The target was ENU05_01125, a UPF0201 protein from Nitrososphaerota, with the sequence: MHVSIRSEIKPTEDEEKLLRAIRKIFPDVEFKINESYGRRFFIGESSEISSLKYVKENWRRRKVRSTAARLLREAVRPGIVSMRLSKQAAYVGVASILDFDEEPAIGSIEVEIETSDPEELIKWLTS

Its binding site lay mostly on β-strands, with contributions from adjoining loops. The binder was a 123-residue nanobody, which started as: EVQLVESGGGLVQPGRSLTLSCAASGFPVGYYEMGWYRQAPGKQRELVAAIDSGGTYYADSVKGRFTISRDNAKNSIYLQMNSLRPEDTALYYCAKARHPFQLLPPPDNVDYWGQGTQVTVSS

Structures and binding outcomes alike were predicted by computation, and none was measured. Residues are numbered sequentially along each chain, without an antibody scheme. Each candidate was made from, and compared with, the baseline, meaning the best design up to that point.

## Candidate 1: H99Q and F101E

Both mutations fell in CDR3. His99 lay against target His2 and hydrogen-bonded to Glu114, while Phe101 covered target Ser4, Ile5, Arg6 and Glu112. With H99Q and F101E, the predicted complex seemed far more loosely bound. No reliable pose emerged. A carboxylate near target Glu112 may have been unfavorable, but the two effects were not separated.

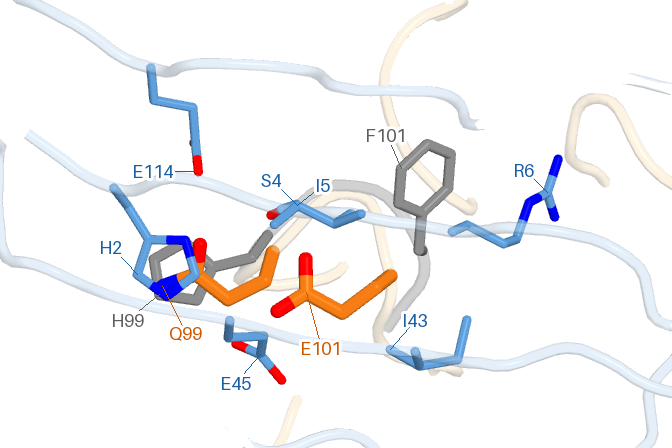
H99Q and F101E are laid onto the earlier pose near target His2, Arg6 and Glu114, with old side chains gray, new ones orange and target residues blue. Dashes in these pictures mark polar contacts in a single prediction; a bond that most other predictions lack is treated as absent in the text.

## Candidate 2: F101H

F101H alone replaced the phenyl ring lying across the target strands. The prediction made it a heavy loser for binding. The binder could not be placed with confidence, suggesting that a smaller, more polar ring was a poor substitute.

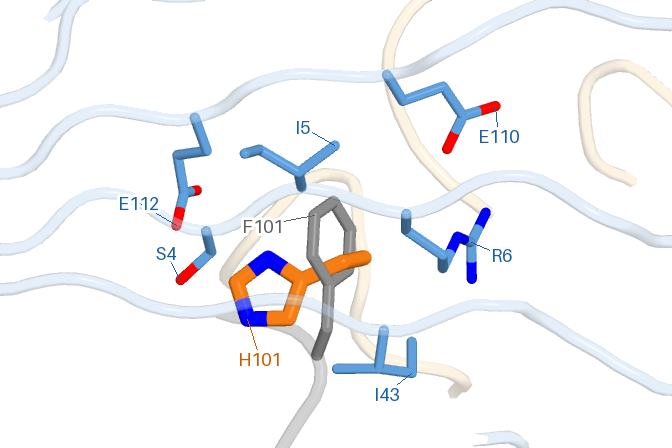
F101H is shown with target Ser4, Ile5, Arg6 and Glu112.

## Candidate 3: P28T and N109D

The binder was altered by P28T in CDR1, where proline rested on target Ile80, and N109D in CDR3, where asparagine had no persistent contact. Its predicted grip stayed much as it was, and neither mutation was kept. Thr28 only grazed target Arr77 and Pro78, and Asp109 remained unengaged, so both positions appeared tolerant.

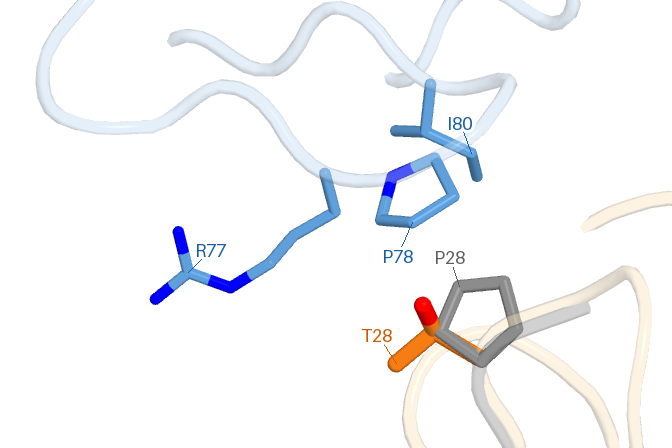
P28T is shown with target Arr77, Pro78 and Ile80.

## Candidate 4: H99R and Q102G

In CDR3, His99 met target His2 and Glu114, and Gln102 hydrogen-bonded to target Glu45. When H99R and Q102G were applied, contact with the target was expected to weaken. Without a dependable pose, neither the longer arginine nor the flexible glycine could be singled out as the cause.

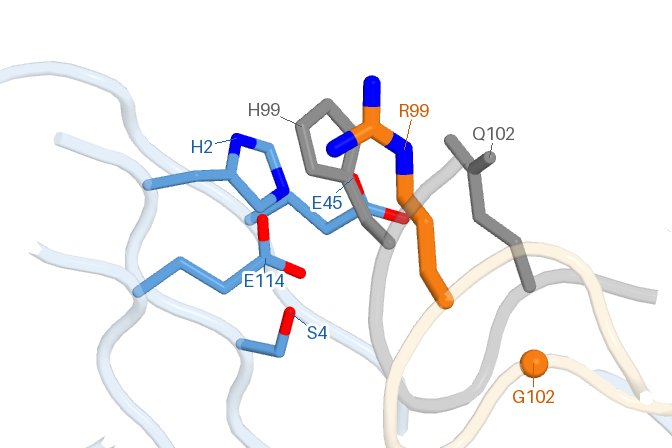
H99R and Q102G are shown with target His2, Glu45 and Glu114.

## Candidate 5: Y31S

Tyr31 in CDR1 leaned on target Arr77, Ile80 and Glu112. With Y31S, the modelled complex seemed far more tightly bound, and it became the baseline. Serine hydrogen-bonded to Arr77 and still touched Ile80, while binder Tyr57 gained contact with target Tyr37. Removing the bulky ring may have let the nanobody seat better.

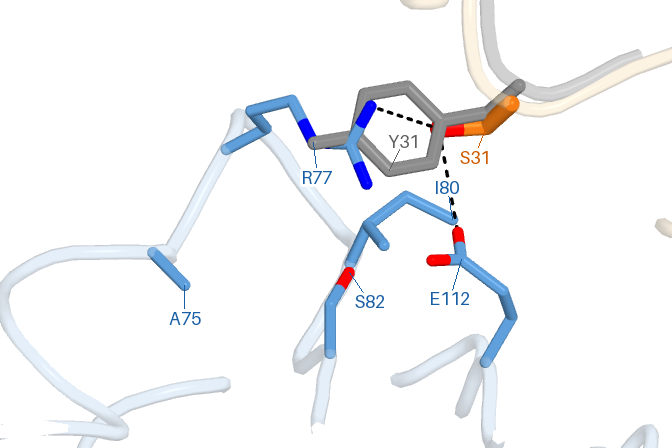
Y31S is shown with target Arr77, Ile80 and Glu112.

## Candidate 6: D52N

Asp52 in CDR2 formed a salt bridge with target Arg6, and both packed against and hydrogen-bonded to target Tyr37. D52N was judged neutral for predicted binding and was not adopted. Asparagine kept both Tyr37 contacts but lost the salt bridge, which apparently contributed little net benefit here.

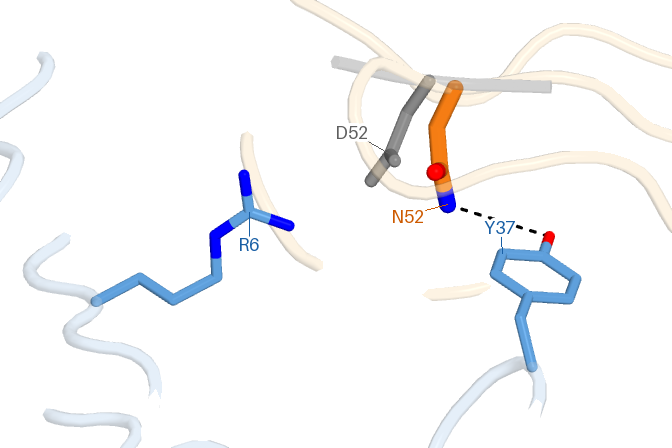
D52N is shown with target Arg6 and Tyr37.

## Candidate 7: S53R

The binder was altered by S53R in CDR2, where serine hydrogen-bonded to target Arg6. Its computed grip was thereby greatly loosened. Arginine formed salt bridges with target Glu110 and Glu112 but approached Arr77. Repulsion and the lost Arg6 bond probably outweighed the new pairings.

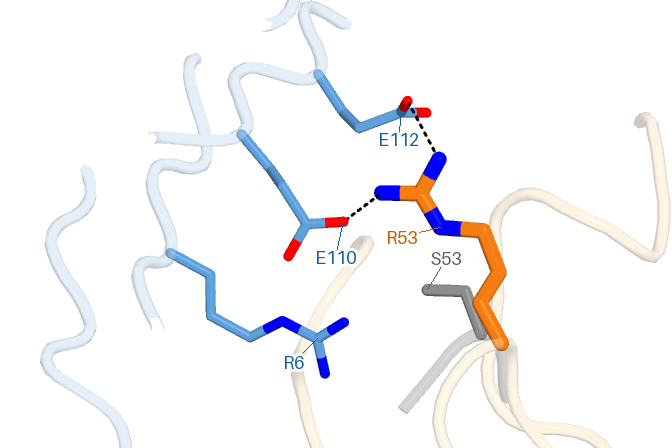
S53R is shown with target Arg6, Glu110 and Glu112.

## Candidate 8: D52K

D52K reversed the charge of the CDR2 aspartate that engaged target Arg6 and Tyr37. When it was applied, binding was predicted to weaken sharply. No trustworthy pose resulted. Since a neutral amide had been tolerated, lysine's length or its positive charge near Arg6 was the likely problem.

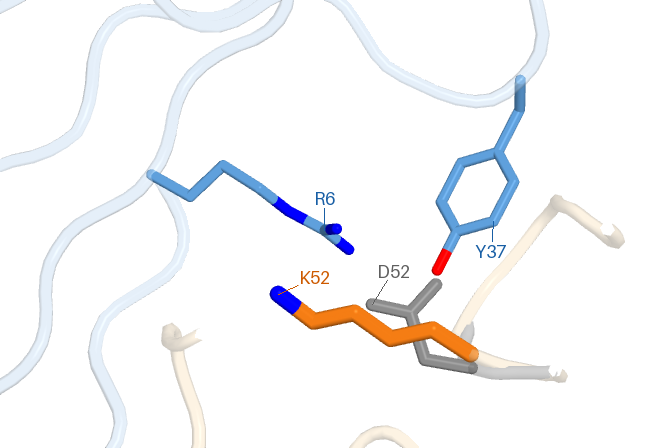
D52K is laid onto the earlier pose beside target Arg6 and Tyr37.

## Candidate 9: F101M

In the baseline, Phe101 spanned target Ser4, Ile5, Arg6, Glu110 and Glu112. With F101M, the predicted complex seemed much more loosely bound. Its arrangement was uncertain, but the result implied that a flexible hydrophobic chain could not replace the flat ring.

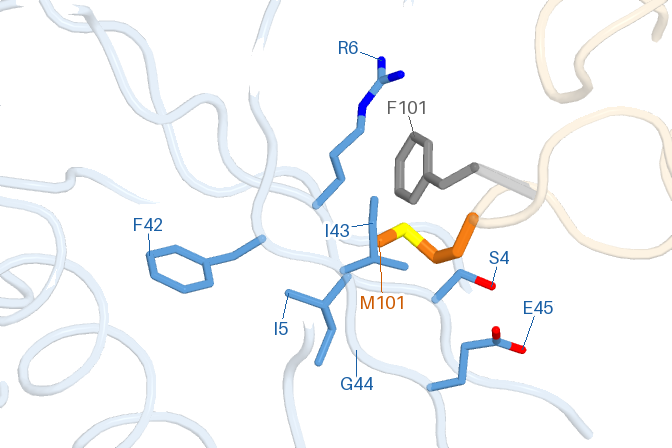
F101M is laid onto the earlier pose beside target Ser4, Ile5, Arg6 and Ile43.

## Candidate 10: S53D and G54V

In CDR2, Ser53 hydrogen-bonded to target Arg6, and the Gly54 backbone to target Arg39. The pair S53D and G54V was a winner for predicted binding and joined Y31S in the baseline. Asp53 formed a salt bridge with Arg6, despite lying near target Glu110, and Val54 nestled against target Tyr37, Arg39 and Phe41. Binder Glu33 lost its hydrogen bond to Tyr37, and binder Asp52 its packing there. Charge pairing, added nonpolar contact or both could have produced the gain.

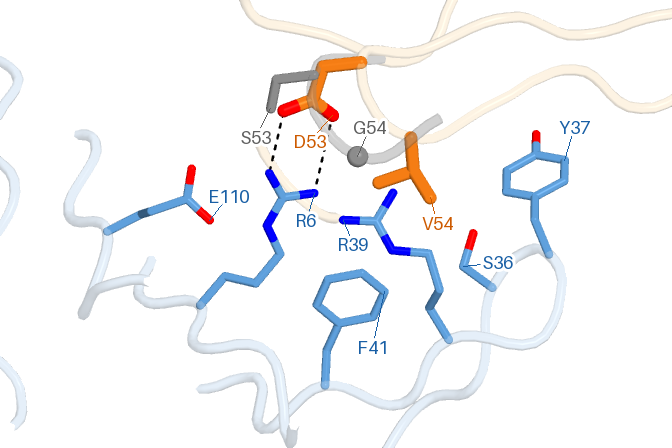
S53D and G54V are shown with target Arg6, Tyr37, Arg39, Phe41 and Glu110.

## Candidate 11: G55I and F101W

The binder was altered by G55I, where a CDR2 glycine brushed target Tyr37, and F101W, which enlarged the ring over the strands. Its predicted grip became far looser. Ile55 reached target Tyr37 and Phe41, and Trp101 kept the old ring's partners except target Ile5. Binder Asp53 lost its salt bridge, and Val54 its contact with target Arg39. Added bulk at either position may have displaced CDR2.

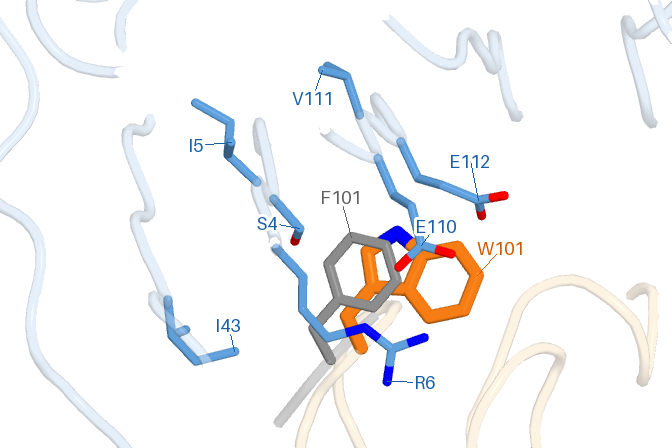
F101W is shown with target Ser4, Ile5, Arg6, Glu110 and Glu112.

## Candidate 12: D52N

Beside Asp53 and Val54, binder Asp52 only skimmed target Tyr37. When D52N was applied in this setting, contact was expected to strengthen, and the mutation entered the baseline. Asn52 settled against Tyr37, and binder Glu33 regained its hydrogen bond to that residue. With Asp53 now paired with target Arg6, a second negative charge was plausibly a burden, which would explain why the same mutation had earlier been neutral.

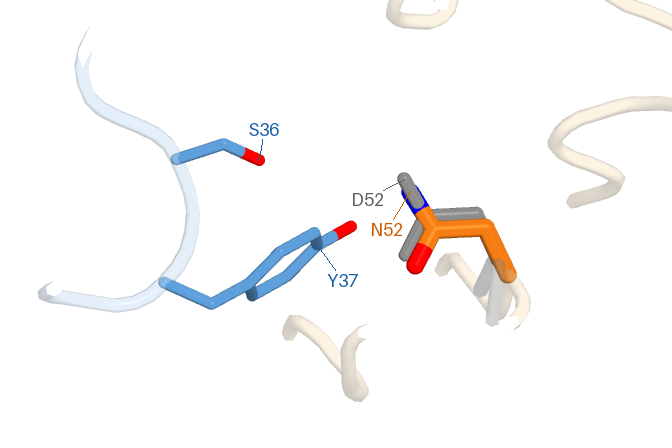
D52N is shown with target Ser36 and Tyr37.

## Candidate 13: G55V

Binder Gly55 made only glancing contact with target Tyr37. With G55V, the modelled complex seemed far more loosely bound. Valine packed against Tyr37, but binder Asn52 and Val54 ceased to do so. A branched side chain probably crowded its neighbors or disturbed a turn that needed glycine.

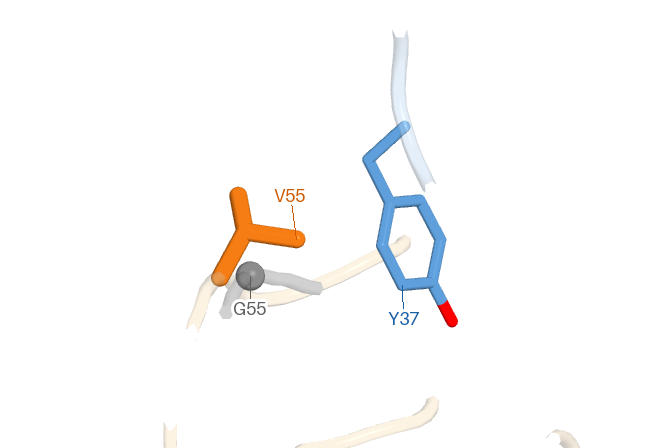
G55V is shown with target Tyr37.

## Candidate 14: P100I

Pro100 in CDR3 rested on target Glu112 and Glu114. P100I emerged as a loser for predicted binding. Isoleucine kept both contacts, reached target Ile80 and made a backbone hydrogen bond to target Ser4. These contacts did not explain the decline, though proline's rigidity may have mattered.

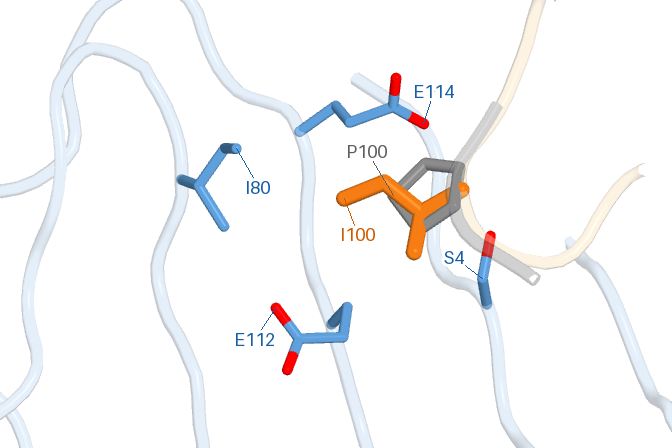
P100I is shown with target Ser4, Ile80, Glu112 and Glu114.

## Candidate 15: Y32W

The binder was altered by Y32W in CDR1, where tyrosine lay against target Ile80 and Glu114 and hydrogen-bonded to the latter. Its computed grip was thereby loosened. Tryptophan preserved the packing without the hydrogen bond, pointing to a role for the hydroxyl.

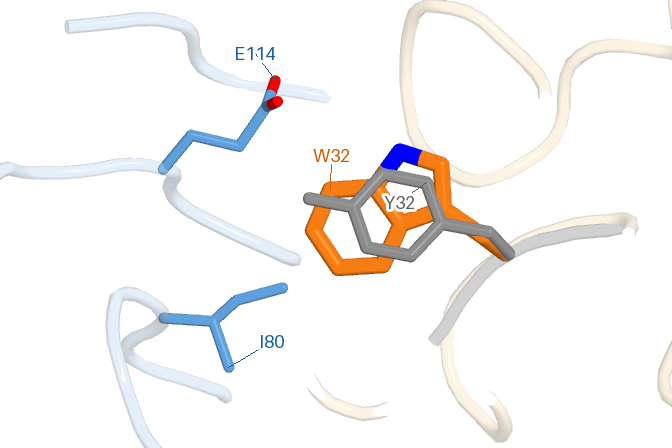
Y32W is shown with target Ile80 and Glu114.

## Candidate 16: Y32V

Y32V removed the same ring from target Ile80 and Glu114. When it was applied, binding was predicted to weaken greatly. Valine made no lasting target contact and was presumably too short, forfeiting the packing as well as the hydrogen bond.

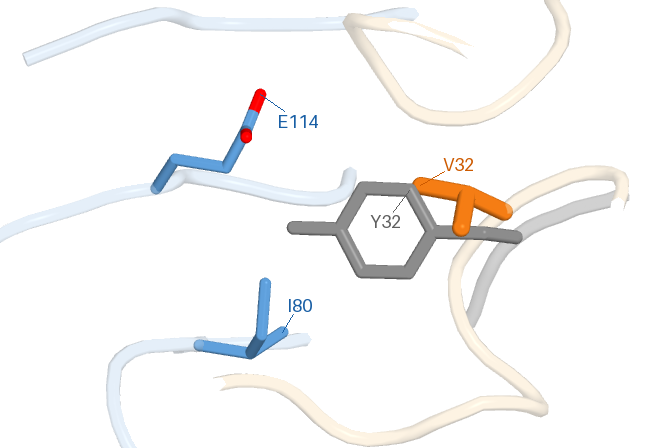
Y32V is shown with target Ile80 and Glu114.

## Candidate 17: L103N

Leu103 in CDR3 scarcely reached target Ser36. With L103N, the predicted complex seemed about as tightly bound, and the baseline stood. Asparagine hydrogen-bonded to Ser36, but such a peripheral bond may merely have replaced one to water.

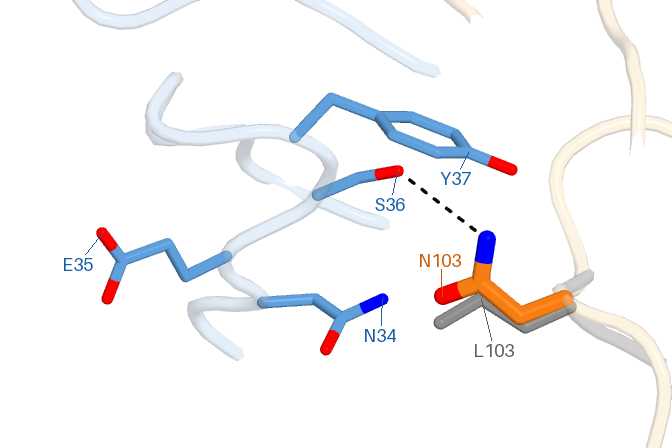
L103N is shown with target Asn34, Glu35, Ser36 and Tyr37.

## The final design and the target's preferences

Candidate 12, carrying Y31S, D52N, S53D and G54V, was the best design, with a confidently modelled interface and far better predicted binding than the start. Its sequence was: EVQLVESGGGLVQPGRSLTLSCAASGFPVGSYEMGWYRQAPGKQRELVAAINDVGTYYADSVKGRFTISRDNAKNSIYLQMNSLRPEDTALYYCAKARHPFQLLPPPDNVDYWGQGTQVTVSS

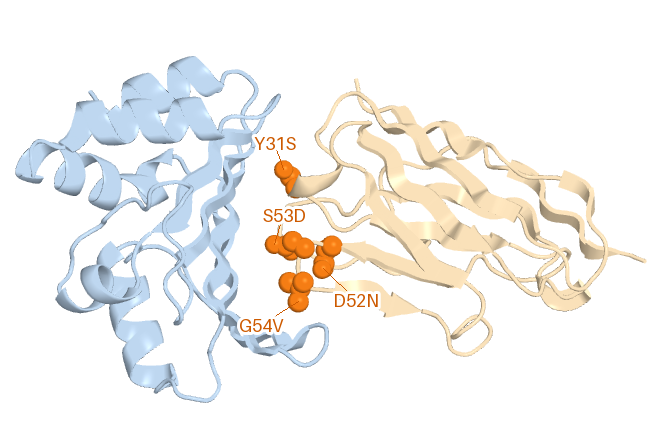
The final complex is shown with the target pale blue, the binder pale orange and the side chains that differ from the start as orange spheres.

Across the target's strands, the predictions favored phenylalanine at binder position 101, proline at 100, and a tyrosine at 32 able to meet target Ile80 and hydrogen-bond to Glu114. Binder His99 and Gln102 supplied hydrogen bonds to target glutamates, although neither was varied alone. At position 31, small, polar serine was preferred to tyrosine.

In CDR2, the predictions favored an aspartate at 53 facing target Arg6, together with a valine at 54 against target Tyr37, Arg39 and Phe41. That pair was best flanked by neutral asparagine at 52 and glycine at 55. The predictions argued against positive charge at 52 or 53, branched side chains at 55, and each tested replacement of binder Tyr32, Pro100 or Phe101.